# Nanobody against Streptomyces acyl carrier protein: the Glu78 site

Glu78 is the residue to know at this site. It is an acid on a helix of the target, with the leucine Leu75 and the basic residues His76 and Arg79 close by in sequence. A loop (Ser82 to Asp86) follows, then Tyr87 and Asp88. The target is an acyl carrier protein from Streptomyces, a small protein that carries growing acyl chains during biosynthesis. The binder is a nanobody.

Everything below about structure and binding was computed, not measured, so whether any of these mutants really binds is unknown.

Target sequence: MPTDTEPAMPTDSGVPTDAEPVDSRSMAVDCGSMAVDVARIVADLLDVDQAGLTPATLLADIEGWDSVNQLRLLLHLERDLSAPLDYDRFLSAASLADLVLLARHTAAGTA

Starting nanobody: DVQLVESGGGLVQPGGSLRLSCAASESTFSIFSMAWYRQGPGEQRELVAVIVSGGKTNYADSVKGRFTISRDNAKNMVYLLMSNLRPEDTAVYYCNRSSTAPWGQGTQVTVSS

A model of the two together, with the target as the first chain:
């Protein structure tokens, strides 16, 4: 586009860092014909209400979170994504947003 | 989806050992983490051990030091070596790629007192 070098700043959503990426990171990850909803998976595994989960939610603050359920989550995510997760990055994830970013990276199939 | 067939269960005395096997029908199974679960009488199914595609392992506290999970990616096999078995280890053991259905038929381990 010839206007790619010119900033389109006239609208509320025209800023490169506007809210669009935040909303698109609502914890569903598109992987082919199906979306993998990270928040739903976490809510189902821990038997908590998905409505109380946000990208900023710390995993350790969710009722029922422990090392066993962390491993169960690993298994479920890999199955739904049909791809292996980086184990060290998975263990290092502190928030739901961290898991979504890892899942997006994995679903992109780039390695 | 991938079929998983568990085997190797049986009746064993306390202090004994068994090795369970899990055969996967698809070679791509070797790139995923795999787990063993167990379900005792009247109990919920619980995670026992996990092995990731890179070979790292993790265990439930109740079996640490007694059970060893391993895998043979060339044969699409996952194993659970159980040592120093106790009556509370009595359960149907399942392997699975996830934490939910579908489940295989499992293999019964009975540790008689």
């Amino acid at each position: 586009m010839p206007t790619d070098t010119e900033p389109a700043m006239p609208t509320d959503s025209g800023v490169p860092t506007d809210a669009e990426p935040v909303d698109s990171r609502s914890m569903a990850v598109d992987c082919g014909s199906m979306a993998v909803d990270v928040a739903r998976i976490v809510a189902d595994l821990l038997d908590v209400d998905q409505a109380g989960l946000t990208p900023a939610t710390l995993l350790a603050d969710i009722e029922g979170w422990d090392s066993v359920n962390q491993l169960r989550l690993l298994l479920h995510l890999e199955r739904d994504l049909s791809a292996p997760l980086d184990y060290d990055r998975f263990l290092s994830a502190a928030s739901l947003a961290d898991l979504v970013l890892l899942a997006r990276h994995t679903a992109a199939g780039t390695a | 989806d991938v079929q998983l067939v568990e085997s190797g269960g049986g009746l064993v005395q306390p202090g004994g050992s068994l090795r369970l096997s899990c055969a996967a029908s698809e070679s791509t199974f070797s790139i995923f983490s795999m787990a063993w679960y167990r379900q005792g009488p009247g109990e919920q199914r619980e995670l026992v051990a996990v092995i990731v595609s890179g070979g790292k392992t993790n265990y439930a506290d109740s079996v640490k030091g007694r059970f060893t999970i391993s895998r043979d990616n060339a044969k699409n096999m996952v194993y659970l070596l159980m040592s120093n078995l106790r009556p509370e280890d009595t359960a149907v053991y399942y392997c699975n790629r996830s934490s939910t259905a579908p489940w295989g038929q499992g293999t019964q381990v009975t540790v008689s007192s």

Numbering is sequential along each chain. In the starting model, CDR1 of the binder met Glu78 through Phe32 and Ser33, and Leu75 through Ala35. Leu47 (framework) and the CDR2 residues Val50 and Asn58 lay on Leu71, while Val52 and Lys56 reached Tyr87. CDR3 covered Arg72, His76 and Arg79 with Ser99, Thr100 and Ser98. This was the first template. Each mutant was compared with the template of its moment and replaced it only if superior.

## F32Y/A35T/S98Y

Phe32 in CDR1 touched Glu78, Ser82 and Ala83 of the target. Ala35, also CDR1, sat on Leu75, and Ser98 in CDR3 lay against Arg79. With all three replaced, the mutant was far inferior by the score, and the template stayed. The model could not place the new side chains reliably, so there are no new contacts to read. Thr35 would bring a polar hydroxyl to the greasy Leu75, which may have hurt, but the three replacements cannot be separated.

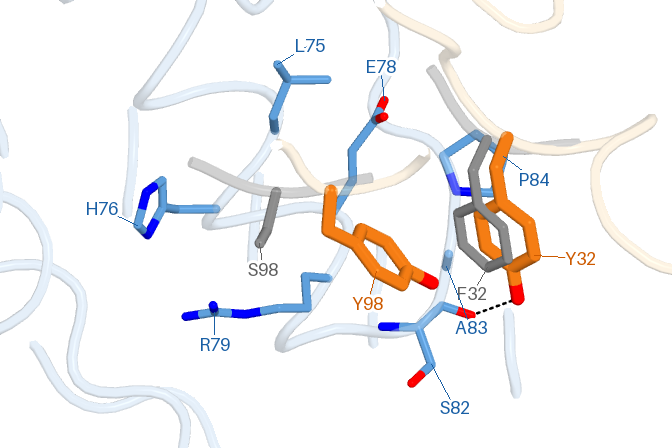
F32Y and S98Y, with the old side chains in gray, the new ones in orange and target residues Leu75, His76, Glu78, Arg79, Ser82, Ala83 and Pro84 in blue. The close-ups each come from a single predicted structure, whose polar contacts are dashed; the text goes by what most predictions agree on, which may be fewer bonds.

## F32I

This replacement took Phe32 alone, with its contacts to Glu78, Ser82 and Ala83. Computed binding went up, and F32I became the new template. Ile32 kept Glu78 and Ala83 but gave up Ser82. Around it, Val50 gained contact with Leu75, Arg97 with Arg79, and Ser98 with His76. The smaller aliphatic side chain probably left the neighbouring loops room to sit closer.

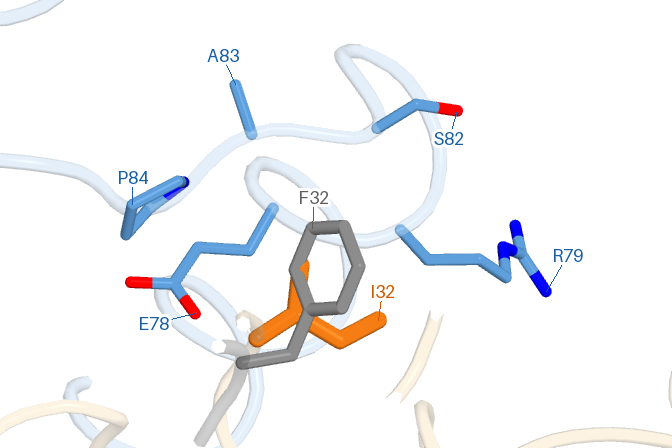
F32I beside target residues Glu78, Arg79, Ser82, Ala83 and Pro84.

## K56Q

Lys56 in CDR2 lay along Tyr87 and formed a salt bridge with the target's Asp88. Glutamine is similar in length but uncharged. By the score the mutant was level with the template, which was kept. Gln56 still touched Tyr87, and the salt bridge was gone. The charge pair with Asp88 therefore seems to have added little to the prediction.

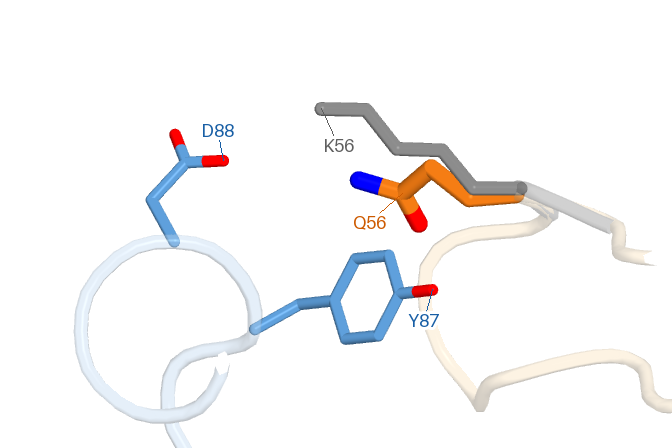
K56Q beside target residues Tyr87 and Asp88.

## I31R/N58L/S99V

Ile31 in CDR1 only grazed Ser82 and Pro84. Asn58 in CDR2 rested on Leu71 and hydrogen-bonded to Tyr87. Ser99 in CDR3 touched Arg72, hydrogen-bonded to both Arg72 and His76, and made a further backbone hydrogen bond to His76. Computed binding went down sharply for the triple mutant, and the template held. Arg31 found no lasting contact, Leu58 touched Leu71 and Tyr87, and Val99 kept only contact with His76. The whole binder shifted: Leu47 gained Arg72, but Ile32 lost Glu78 and Ala83, and Ser33 lost its backbone hydrogen bond to Glu78. Valine cannot replace the serine's side-chain hydrogen bonds, a plausible part of the loss, though not one isolated here.

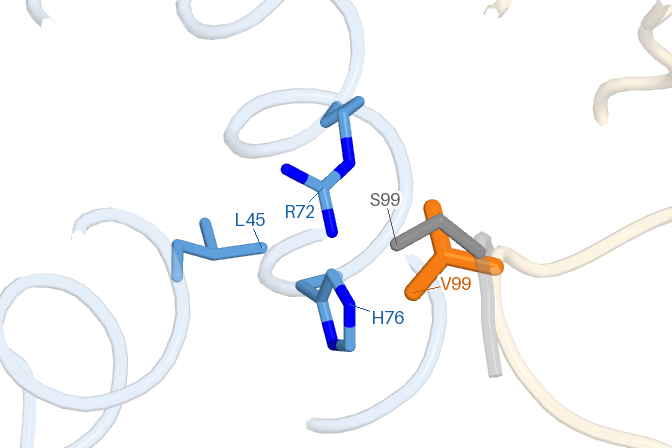
S99V beside target residues Leu45, Arg72 and His76.

## N58D

Here Asn58 changed alone, from a neutral amide to an acid of nearly the same size. It had been resting on Leu71 and hydrogen-bonding to Tyr87. The mutant was inferior by the score and was not carried forward. Asp58 stayed on Leu71 but lost the hydrogen bond. A negative charge set against a leucine is a likely cause.

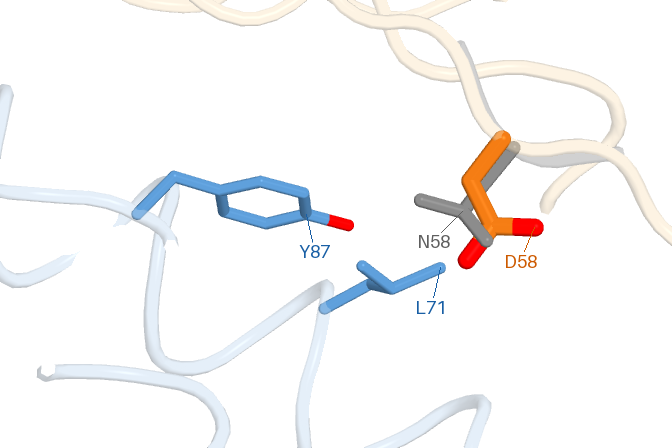
N58D beside target residues Leu71 and Tyr87.

## I32V/R97S/S99F

Ile32 touched Glu78 and Ala83, Arg97 in CDR3 lay against Arg79, and Ser99 held its hydrogen bonds to Arg72 and His76. Replaced together, they gave a mutant far inferior by the score, leaving the template in place. No reliable placement came out of the model. Phe99 is much bulkier than serine and cannot form its side-chain hydrogen bonds, which may have mattered, but the shares of the three are unknown.

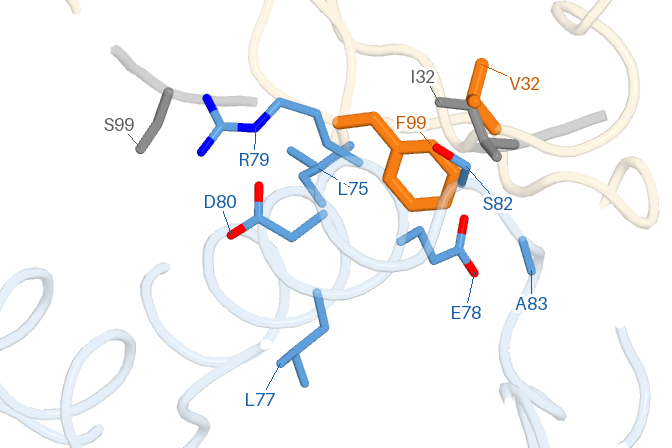
I32V and S99F, with the mutant laid onto the earlier design's pose, beside target residues Leu75, Leu77, Glu78, Arg79, Asp80, Ser82 and Ala83.

## M34L/S98T/A101Q

Met34 in CDR1 had slight contact with Leu75. Ser98 touched His76 and Arg79 and hydrogen-bonded to Arg79, which Ala101, also CDR3, just brushed. Computed binding fell a long way, so the template did not change. Thr98 kept Arg79 but lost His76 and the hydrogen bond, while Leu34 and Gln101 made no lasting contact. Ile32 also came away from Glu78 and Ala83, and Ser33 lost its backbone hydrogen bond to Glu78. Those losses fit the drop, but the contacts do not show which replacement caused them.

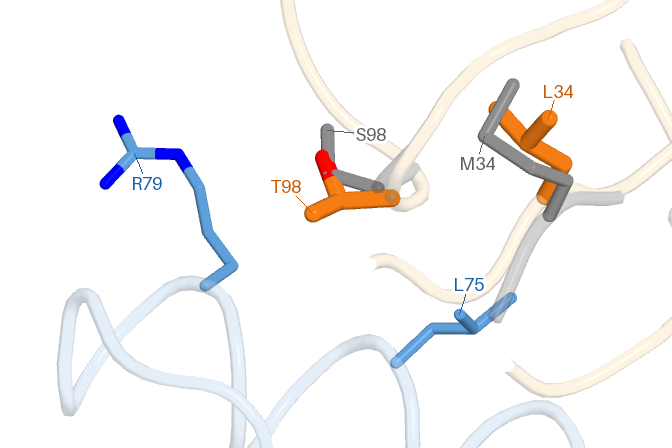
M34L and S98T, with the old binder laid onto the new pose, beside target residues Leu75 and Arg79.

## S33I

Ser33 in CDR1 held Glu78 twice, through a side-chain hydrogen bond and a backbone one. Isoleucine took its place as the only replacement. The mutant was far inferior by the score and was dropped. Its position on the target could not be modelled reliably. Isoleucine offers the charged Glu78 a larger, greasy side chain with no hydrogen bond, which probably explains much of the loss.

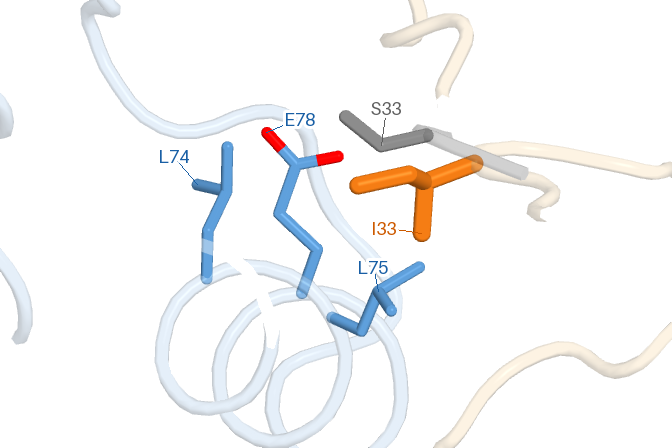
S33I beside target residues Leu74, Leu75 and Glu78.

## I31P/G54Q/N58P

Ile31 grazed Ser82 and Pro84, Gly54 in CDR2 had no lasting contact, and Asn58 rested on Leu71 with its hydrogen bond to Tyr87. The triple mutant was superior by the score and became the template, carrying all three replacements. Pro31 brushed only Pro84, and Pro58 kept Leu71 without the hydrogen bond. The Gln54 side chain hydrogen-bonded to the backbone of Leu85. Val52 also gained Leu74, and Ser53 gained contact with Pro84 and a hydrogen bond to Glu78. The new polar contact from Gln54 may have helped, but no mutant tested it alone.

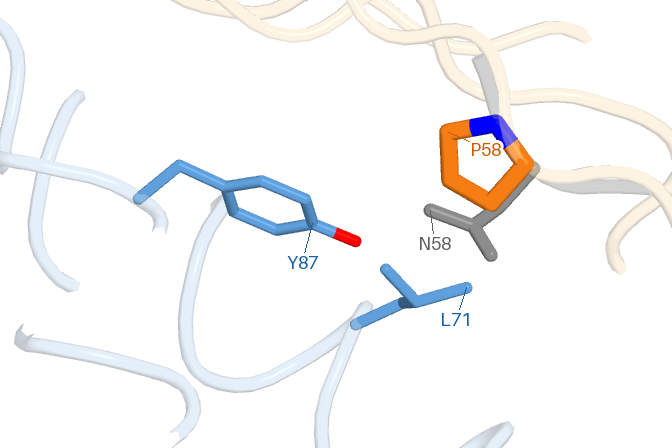
N58P beside target residues Leu71 and Tyr87.

## V52L

Val52 in CDR2 lay against Leu74 and Tyr87. Leucine is equally greasy and slightly larger. Computed binding went down by a large margin, and the template was retained. Leu52 touched the same two residues, but Val50 lost Leu71, Ser53 lost its hydrogen bond to Glu78, and Ser99 lost its hydrogen bond to Arg72. The extra bulk may have pushed the binder slightly off its seat.

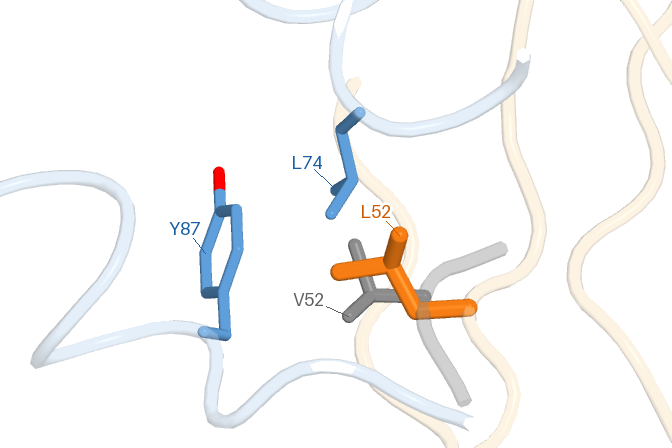
V52L beside target residues Leu74 and Tyr87.

## R97W

Arg97 in CDR3 only skimmed Leu75 and Arg79 in this template. Tryptophan replaced it, and the result was inferior by the score, so Arg97 stayed. Trp97 lay firmly on Arg79, yet Ser53 lost both Glu78 and Pro84, and Ser98 lost its hydrogen bond to Arg79. The large ring probably gained its own contact at its neighbours' expense.

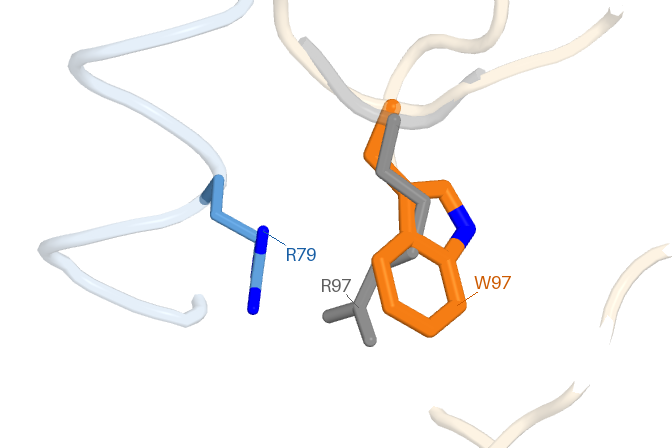
R97W beside target residue Arg79.

## S33R/S53A/R97L

Ser33 made its two hydrogen bonds to Glu78, Ser53 in CDR2 added another and touched Pro84, and Arg97 skimmed Leu75 and Arg79. Computed binding dropped steeply once all three were replaced, and the template was kept. The mutant could not be placed with confidence. Arg33 has the right charge for Glu78 but is far larger than serine, so it may not have fitted; the other two replacements leave this open.

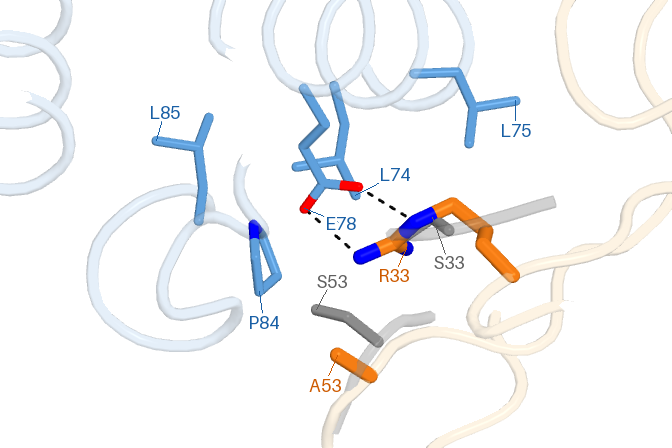
S33R and S53A beside target residues Leu74, Leu75, Glu78, Pro84 and Leu85.

## S98K

Ser98 touched His76 and Arg79 and hydrogen-bonded to Arg79. Lysine, longer and positively charged, was the sole replacement. It proved inferior by the score, and Ser98 remained. Lys98 kept both contacts and gained a salt bridge with the target's Asp80, but lost the hydrogen bond. The binder's Arg97 also ended up close to the target's Arg79. Crowding positive charges together probably cost more than the salt bridge returned.

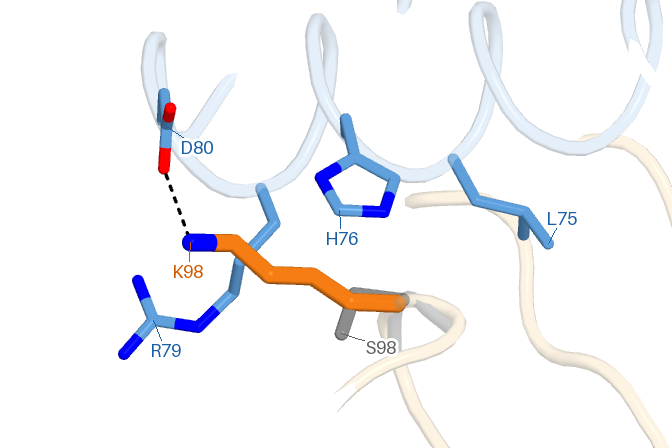
S98K beside target residues Leu75, His76, Arg79 and Asp80.

## I32F/P58N/S98G

Two of these replacements restored starting residues. Ile32 touched Glu78, Arg79 and Ala83, Pro58 rested on Leu71, and Ser98 had its contacts with His76 and Arg79. The mutant was far inferior by the score, and nothing was carried forward. Phe32 met Ser82 and Ala83 but not Glu78, Asn58 stayed on Leu71, and Gly98 made only faint contact. Ser53 lost Glu78 and Pro84. Ser99 swapped its hydrogen bond to Arg72 for one to that residue's backbone, and the backbones of Thr100 and Ala101 gained hydrogen bonds to Arg79. Glycine has no side chain to hydrogen-bond with Arg79, one possible reason among three.

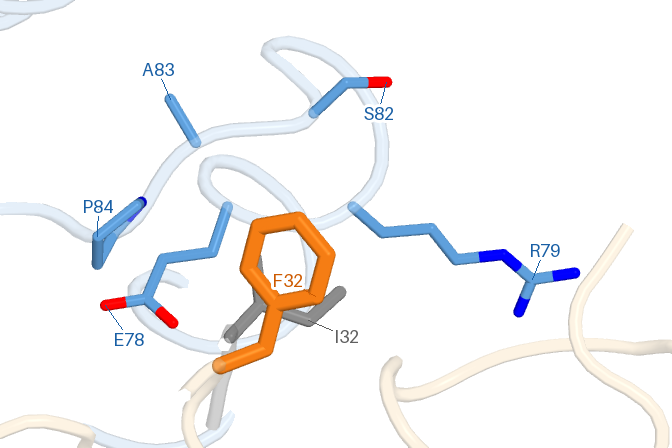
I32F beside target residues Glu78, Arg79, Ser82, Ala83 and Pro84.

## R97P

Arg97, with its light touch on Leu75 and Arg79, was replaced by proline alone. Computed binding went down heavily, and the template stood. Pro97 touched the same residues just as lightly. The damage lay next door: Ser99 lost its hydrogen bond to Arg72 and its backbone one to His76, and Thr100 came off His76. Proline's rigid ring probably changed the shape of CDR3.

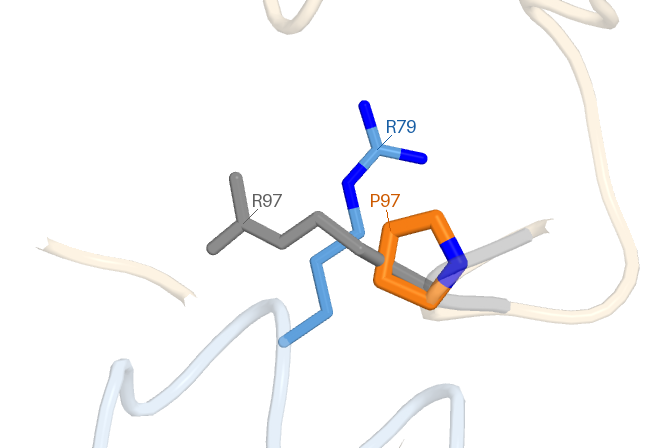
R97P beside target residue Arg79.

## S33I/V52F/K56R

Ser33 held Glu78 by two hydrogen bonds, Val52 lay on Leu74 and Tyr87, and Lys56 touched Tyr87. All three were replaced, and the mutant was far inferior by the score, so the template survived. Its binding pose was not reliable. Ile33 again removed the side-chain hydrogen bond to Glu78, and Phe52 added bulk. Either could account for the loss.

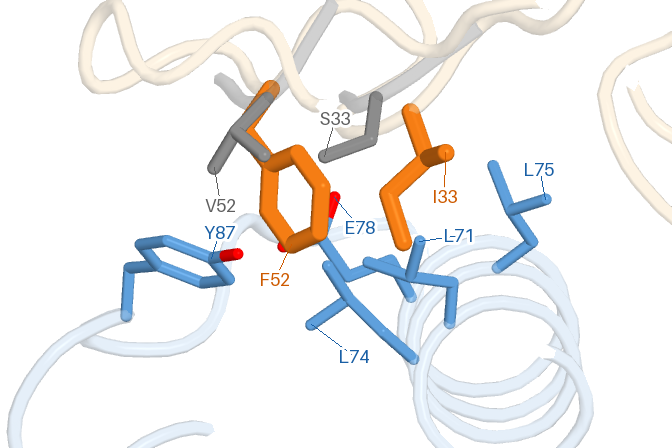
S33I and V52F, with the mutant laid onto the earlier design's pose, beside target residues Leu71, Leu74, Leu75, Glu78 and Tyr87.

## The overall best

The best design was the last template, I31P/F32I/G54Q/N58P relative to the start. It was far superior to the starting nanobody by the score, and its predicted interface was confident.

Best design: DVQLVESGGGLVQPGGSLRLSCAASESTFSPISMAWYRQGPGEQRELVAVIVSQGKTPYADSVKGRFTISRDNAKNMVYLLMSNLRPEDTAVYYCNRSSTAPWGQGTQVTVSS

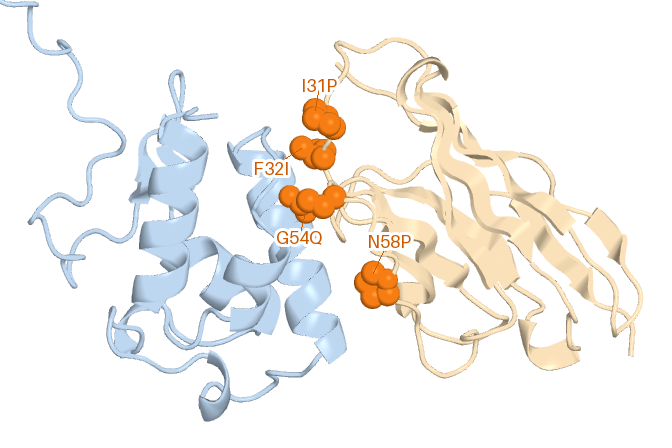
The whole final complex, with the target in pale blue, the binder in pale orange and the side chains that differ from the start as orange spheres.

## What this target wants from a binder

The predictions favor a small, hydrogen-bonding residue opposite Glu78. Ser33 fills that role, and isoleucine alone there was costly. Arginine also failed, though only in company. Ser53 appears to help, but was never tested alone.

Over the leucines and Tyr87, they favor compact, greasy side chains. Isoleucine beat phenylalanine at 32, and valine beat leucine at 52. Ala35, Leu47 and Val50 belong to the same surface, but only Ala35 was changed, and only in a group. At 58, an acid is best avoided; proline was carried forward, though its own share is unknown, as is that of Gln54. At 56, lysine and glutamine came out even, so contact with Tyr87 seems to matter more than charge.

Near Arg72, His76 and Arg79, the predictions favor small polar residues. Ser98 outdid lysine directly, while every other replacement at 98 or 99 came mixed with others. Arg97 touches little, yet tryptophan and especially proline there upset its neighbours. The main things to avoid are bulk, stray charge and a rigid ring at 97 in CDR3.